Interviewer: How does an antibody grip a patch where oily side chains lie among charged ones? The target is UPF0102 protein C7381_104130 from Tissierellia: MKSNNKIVGNLGEDMAAEYLEKHGYMIFKRNYRNRYGEVDIIAIKDEFLVFVEVKARKNRMFGNPQDAVDDEKIRHIVDVSDGFMREMNWSDITVRFDIVEIVFDENYINHIENAFYSYR

The starting Fv, numbered sequentially along each chain, is: VH: EVQLVQSGPEVKKPGASIKVSCRASGYTFTSHVVTWVRQAPGQGLEWMGWIYPRIGISNSAQKFQGRVTMTTDTSTSTAYMEVRSLRSDDTAVYYCARGNLTTAPTNDIGYWGQGTLVTVSS VL: DIVMTQSPLSLPVTLGQPASISCRSSRGPGYSAGRNNINWFQQRPGQSPRRLIHNVSNRDSGVPDRFSGSGSRTDFTLKISRVEAEDVGVYYCMQREDTELTFGQGTKVEIK

A model of the two together, with the target as the first chain:
């Protein structure tokens, strides 16, 4: 049986994709997976190839973003991006890692550009 | 006045390659994708793929992956589409069209080239 | 894979009468279609496609107001309120899914 967290997450990804499109992003792929992990949204704007992690929650009572600096998670997302670029045979592209944070009870969306660094 | 002007018609044998050009004018070439669509005689429109000139990335329909290469020359505002290992069922009119990188309401592929007939026959 | 199904595929019409073309997307009932904009194209004999309608219902500049688009979710319609001789041709719907485009099969409009 699917949990409420999975349903909330799916709705959040739809909201994030719509938000990004309204702000000039072309959604290239959603829910991309490779052997290194997953990324929620891959998008393109201007010269950037953007890998987006969506963080959706019902309210702010739990899950403050204060602990978002997880080096292991960052490494996995960077590895996912490298795998994607190899799969597409793309190189020499400026890559950016973003977060879209959503709080449903507040009807709040926050797009954080350059939320992660690339190790290169 | 956005214009897309394509190279002229060609006749090819099976196994050969064809490279169709599409020269753009009337807009900033690097601000939009160029989309390629083909139409076999008496048939409907078939999306082939797009290329984004600003960063040189492209994507093609699964049917064409491995056989189609899209490139651009930003100094001449020209897009190219090459089909390798041609077969008789690649006979079609090939169109370029200006796509939109965003899904904003102003839409996708509102401007089309005149088409390039490629005939593949032995 | 998205499939766009047009109906009818052949539409003989009488001058001055209305015409209606349906387009159905296989991407339902998993409704996320707020992002899936339907465009309509006209291809007159021997010509390149011309866009008539973008984003479901918005007429392009220079398109006569006898053309209208409507619909939502998976079901969309192009209507011609009074068919004129210049309306002969093949009409295509198109849906964008992420960066991929899918055309319907086309509807050939002919004058009886």
């Amino acid at each position: 049986m699917k949990s409420n967290n999975k349903i909330v997450g799916n709705l959040g990804e739809d909201m994030a994709a719509e938000y990004l499109e309204k702000h000039g992003y072309m959604i290239f792929k959603r829910n991309y997976r490779n052997r290194y992990g997953e990324v929620d949204i891959i998008a393109i704007k201007d010269e950037f190839l953007v890998f987006v992690e969506v963080k959706a929650r019902k309210n702010r009572m739990f899950g403050n973003p204060q602990d978002a600096v997880d080096d292991e998670k960052i490494r996995h997302i960077v590895d996912v991006s490298d795998g994607f670029m190899r799969e597409m045979n793309w190189s020499d592209i400026t890559v950016r890692f973003d977060i879209v944070e959503i709080v449903f009870d507040e009807n709040y969306i926050n797009h954080i550009e350059n939320a992660f660094y690339s190790y290169r | 006045e956005v214009q897309l002007v394509q190279s002229g018609p060609e006749v090819k044998k099976p196994g050969a390659s064809i490279k169709v050009s599409c020269r753009a004018s009337g807009y900033t070439f690097t601000s939009h994708v160029v989309t390629w669509v083909r139409q076999a005689p008496g048939q409907g429109l078939e999306w082939m793929g797009w290329i984004y000139p600003r960063i040189g990335i492209s994507n093609s329909a699964q049917k064409f992956q491995g056989r189609v290469t899209m490139t651009t020359d930003t100094s001449t505002s020209t897009a190219y589409m090459e089909v390798r290992s041609l077969r008789s069922d690649d006979t079609a009119v090939y169109y370029c069209a200006r796509g939109n990188l965003t899904t904003a309401p102003t839409n996708d592929i509102g401007y089309w080239g005149q088409g390039t007939l490629v005939t593949v026959s032995s | 894979d998205i499939v766009m199904t047009q109906s009818p595929l052949s539409l003989p019409v009488t001058l001055g009468q209305p015409a209606s073309i349906s387009c159905r997307s296989s991407r339902g009932p998993g409704y996320s279609a707020g992002r899936n904009n339907i465009n309509w194209f006209q291809q007159r004999p021997g010509q390149s496609p011309r866009r008539l309608i973008h984003n479901v219902s918005n007429r392009d500049s220079g398109v006569p107001d006898r053309f209208s688009g409507s619909g939502s979710r998976t079901d969309f319609t192009l209507k011609i309120s009074r068919v004129e001789a210049e309306d002969v041709g093949v009409y295509y719907c198109m849906q964008r899914e992420d960066t991929e485009l899918t055309f319907g099969q086309g509807t050939k409009v002919e004058i009886k």

Designer: It has to cover Met26, Phe28, Ile44, Trp90 and Ile93 on the target while accommodating Glu21, Asp46, Glu47 and Arg30. All the structures and outcomes here are computed predictions, with nothing measured.

Interviewer: What about heavy-chain Y52V with light-chain R96K?

Designer: Tyr52 rests against target Ile44 and Asp46, hydrogen-bonding to the Asp46 backbone, while Arg96 grazes target Met26. The variant ranks lower. Val52 only brushes Ile44, Lys96 has no steady partner, and the binder shifts, losing contacts with target Phe28 and Gly24. Losing tyrosine's reach probably matters, though the swaps aren't separated.

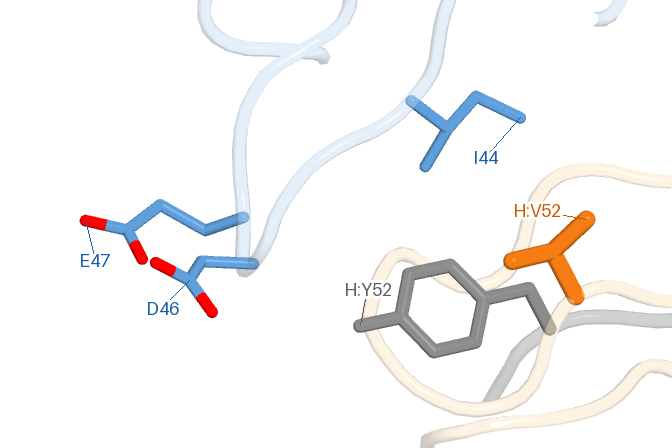
Heavy-chain Y52V near target Ile44, Asp46 and Glu47, with the old side chain gray, the new one orange and target residues blue. Here and below, any dashes link polar atoms that lie close in one sampled model; the text goes by what most predictions agree on, which may be fewer bonds.

Interviewer: And heavy-chain I57Y?

Designer: Ile57 nestles against target Ile44, Trp90 and Ile93. The swap is predicted to be very harmful. No reliable binding arrangement emerges, suggesting that this hydrophobic cluster lacks room for a ring.

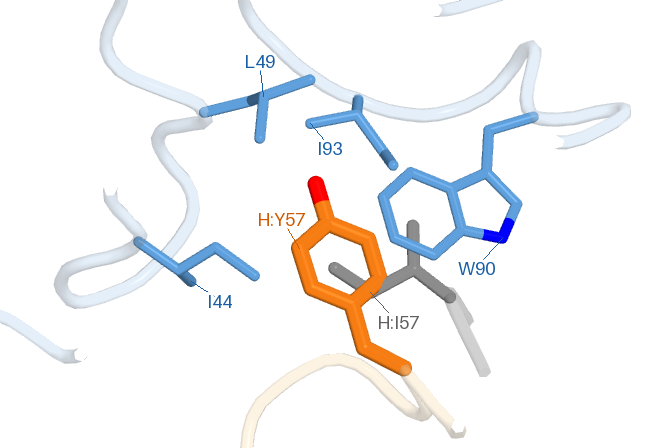
Heavy-chain I57Y with target Ile44, Leu49, Trp90 and Ile93.

Interviewer: What does light-chain R35K do?

Designer: Arg35 sits near target Arg30, positive beside positive. The swap is predicted to be harmless, leaving the running best in place. Lys35 skims target Glu18 and Glu21, apparently too lightly to matter.

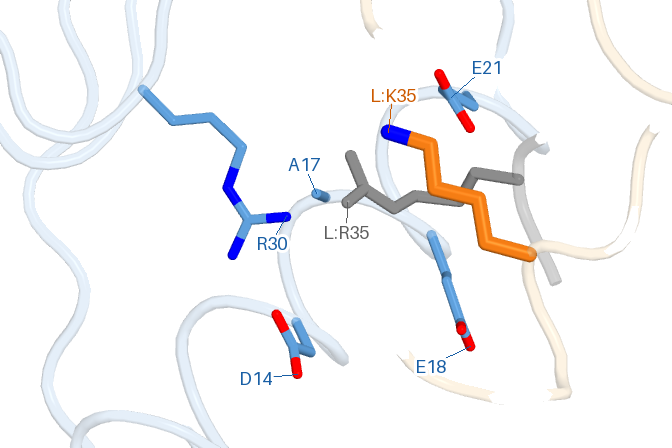
Light-chain R35K with target Glu18, Glu21 and Arg30.

Interviewer: How about heavy-chain Y52R/R54S?

Designer: Tyr52 has its packing and hydrogen bond, and Arg54 lies along target Asp46 and Glu47. The modelled interaction gets much weaker, and the binder's placement becomes uncertain. Moving the positive charge presumably cannot replace both sets of contacts.

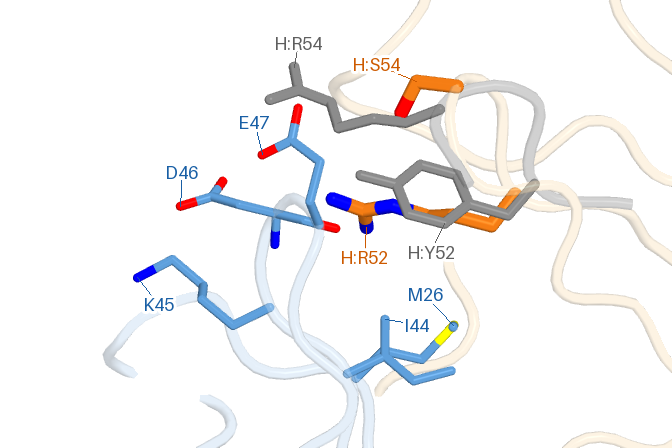
Heavy-chain Y52R/R54S with target Ile44, Asp46 and Glu47.

Interviewer: Take heavy-chain T103L/A104G with light-chain G34S.

Designer: Only Thr103 has a steady contact, against target Glu21. This variant ranks higher and becomes the running best. Leu103 just grazes Glu21 and the other two hold no partner, so contacts don't explain the gain. Glycine may let the loop settle differently.

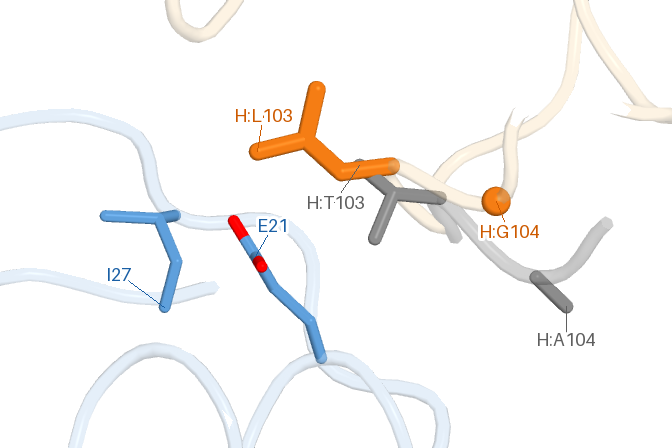
Heavy-chain T103L/A104G with target Glu21 and Ile27.

Interviewer: What happens with heavy-chain I57W/N59M?

Designer: Ile57 occupies the hydrophobic cluster, and Asn59 leans on target Phe28. The pair ranks far lower, with no dependable docking. As with tyrosine, a ring at 57 may be too bulky, though Met59 could contribute.

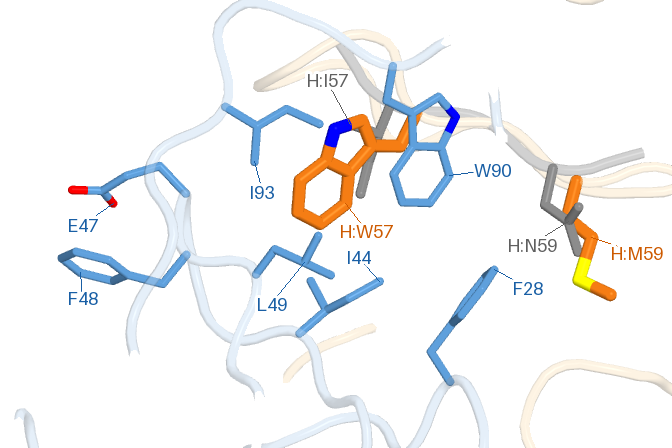
Heavy-chain I57W/N59M with target Phe28, Ile44, Trp90 and Ile93.

Interviewer: And heavy-chain Y52N/L103T with light-chain A33S?

Designer: Tyr52 holds target Ile44 and Asp46, Leu103 brushes Glu21, and Ala33 has no steady partner. The variant is predicted to bind more weakly. Thr103 hydrogen-bonds to target Glu21 and the Ile27 backbone, and heavy-chain Ile55 gains packing. But Asn52 scarcely reaches Ile44, and heavy-chain Leu101 leaves target Met26. The gains apparently don't cover those losses.

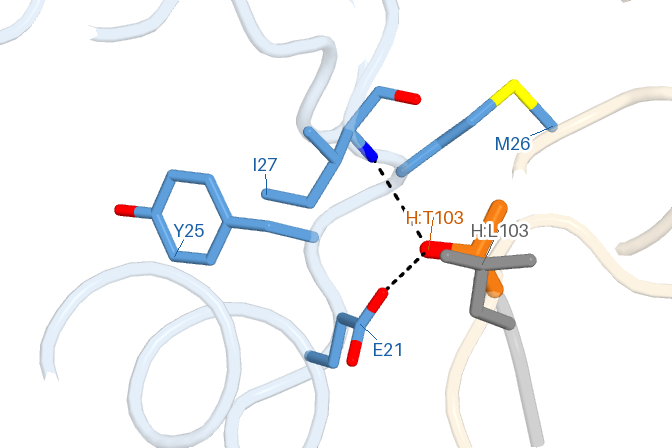
Heavy-chain L103T with target Glu21, Met26 and Ile27.

Interviewer: What about heavy-chain I55K/L101Y?

Designer: Ile55 lies against target Glu47, and Leu101 against Met26. The modelled interaction weakens greatly. Yet Lys55 adds target Ile93 and a hydrogen bond to the Asp92 backbone, while Tyr101 adds Ile44 and hydrogen bonds to the Lys45 and Asp46 backbones. The contacts don't explain the drop, though partly burying lysine's charge could be costly.

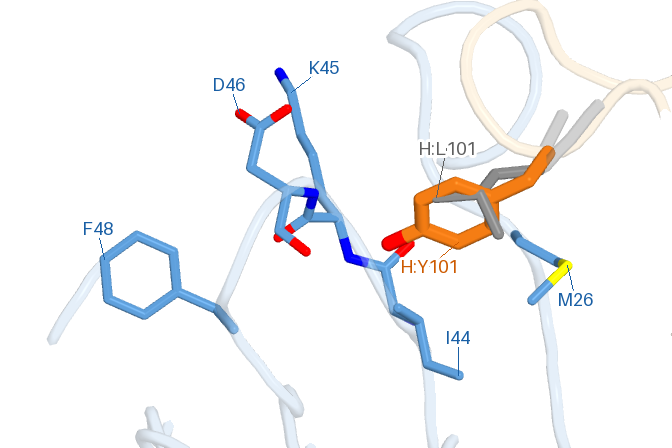
Heavy-chain L101Y with target Met26, Ile44, Lys45 and Asp46.

Interviewer: Consider heavy-chain G110V with light-chain R35N.

Designer: Gly110 has no steady contact. Arg35 now forms a salt bridge with target Glu21 but remains near Arg30. The pair is predicted to be helpful and is carried forward. Neither new residue holds the target, but heavy-chain Arg54 gains a salt bridge to target Asp46. Relieved repulsion or a steadier loop could be responsible.

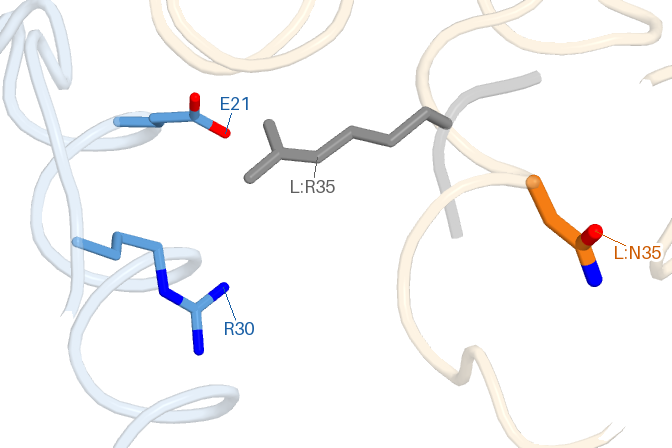
Light-chain R35N with target Glu21 and Arg30.

Interviewer: How does heavy-chain W50F/I55K fare?

Designer: Trp50 covers target Met26 and Phe28, and Ile55 meets Glu47. The variant ranks far lower. Phe50 keeps both partners, whereas Lys55 leaves Glu47 and only skims target Asp92. Both variants with Lys55 fall sharply, which makes it suspect, but it never appears alone.

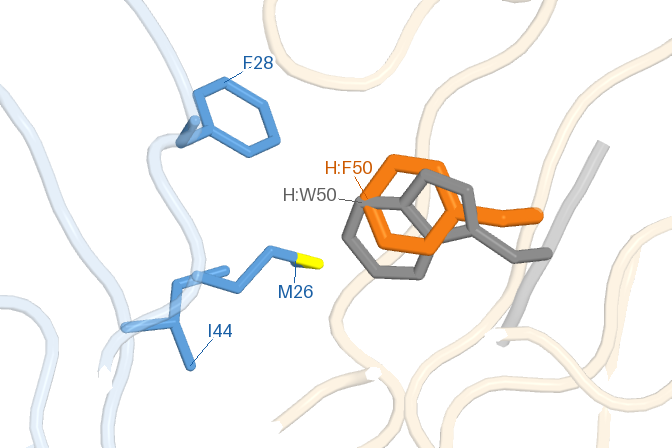
Heavy-chain W50F with target Met26, Phe28 and Ile44.

Interviewer: And light-chain D98E?

Designer: Asp98 lightly touches the target from Ile27 to Arg30. Predicted binding is about the same, so the swap isn't kept. The longer Glu98 forms a salt bridge with target Lys29 and a hydrogen bond to the Arg30 backbone. Competing water may leave these with little net value.

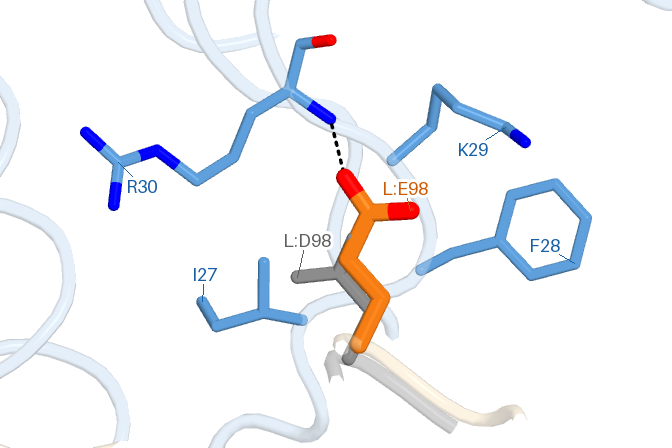
Light-chain D98E with target Ile27, Phe28, Lys29 and Arg30.

Interviewer: What about heavy-chain N59S/L101F?

Designer: Asn59 rests on target Phe28, while Leu101 currently lacks a steady partner. The ranking hardly moves, and the running best stays. Ser59 only grazes Phe28 and Phe101 finds no lasting contact, so both positions seem to allow some latitude.

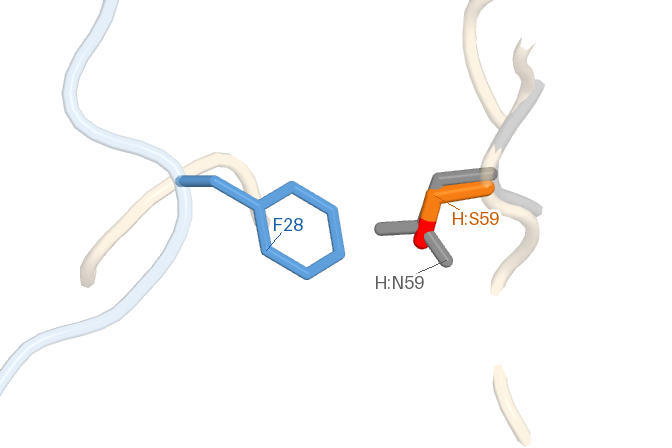
Heavy-chain N59S with target Phe28.

Interviewer: What does heavy-chain G99I do?

Designer: Gly99 makes no steady target contact. The variant is predicted to bind more tightly and becomes the running best. Ile99 makes none either, but heavy-chain Tyr52 gains target Met26, and heavy-chain Thr102 gains Gly24 and Met26. Meanwhile heavy-chain Trp50 loses Met26, the Arg54 bridge to target Asp46 goes, and light-chain Thr99 leaves Phe28. Isoleucine probably acts indirectly, reshaping the CDR-H3 loop from its base.

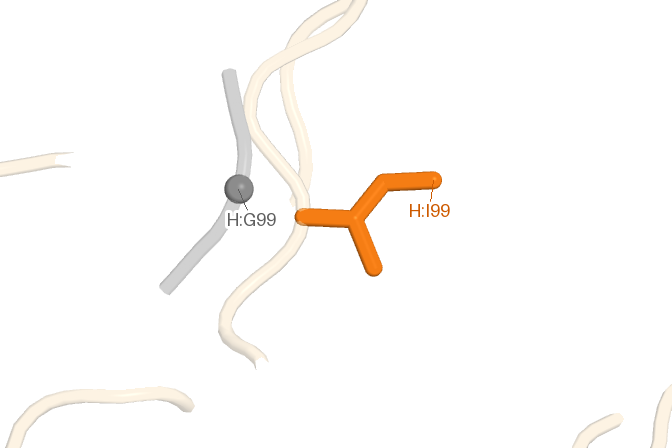
Heavy-chain G99I, with no target residue close enough to draw.

Interviewer: And light-chain S32T?

Designer: Ser32 brushes target Glu18. The swap is predicted to be harmless but brings no gain, and isn't kept. Thr32 settles against target Asp14, probably too peripheral to matter.

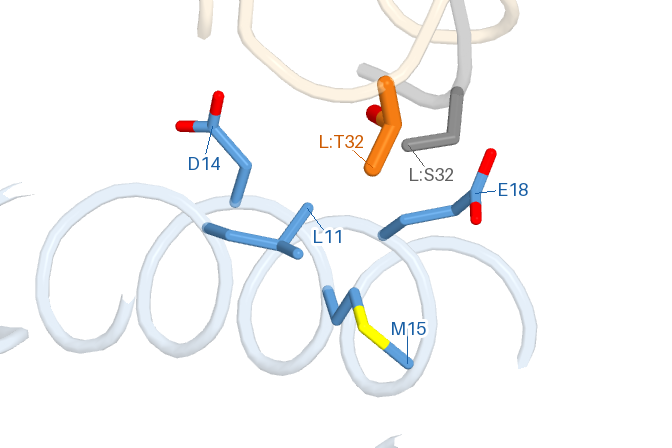
Light-chain S32T with target Asp14 and Glu18.

Interviewer: Which design ranks best overall?

Designer: The one with heavy-chain G99I/T103L/A104G/G110V and light-chain G34S/R35N. It ranks far above the start, with a confidently predicted interface: VH: EVQLVQSGPEVKKPGASIKVSCRASGYTFTSHVVTWVRQAPGQGLEWMGWIYPRIGISNSAQKFQGRVTMTTDTSTSTAYMEVRSLRSDDTAVYYCARINLTLGPTNDIVYWGQGTLVTVSS VL: DIVMTQSPLSLPVTLGQPASISCRSSRGPGYSASNNNINWFQQRPGQSPRRLIHNVSNRDSGVPDRFSGSGSRTDFTLKISRVEAEDVGVYYCMQREDTELTFGQGTKVEIK

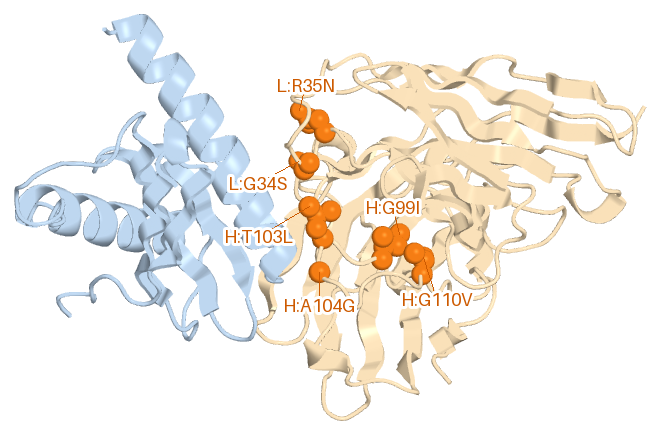
The final complex, with the target pale blue, the binder pale orange and side chains that differ from the start as orange spheres.

Interviewer: So what does this target want from a binder?

Designer: The predictions favor a close-fitting hydrophobic centre, largely from heavy-chain CDR-H2. That means compact, branched Ile57 against target Ile44, Trp90 and Ile93, aromatic Trp50 on Phe28, and Tyr52 spanning Met26 and Ile44 while hydrogen-bonding to the Asp46 backbone. Heavy-chain Ile55 and positively charged Arg54 meet target Glu47.

In CDR-H3, they favor isoleucine at 99, with Leu101 and Thr102 against target Met26, and the Leu103 and Gly104 backbones hydrogen-bonding to the Glu21 backbone. At the rim, light-chain Arg96 pairs with target Glu21, and light-chain Asp98 with Arg30.

They argue against rings at heavy-chain 57 and, less firmly since other swaps came along, against replacing Tyr52 or putting lysine at 55. Extra polar contacts alone are no guarantee of tighter predicted binding.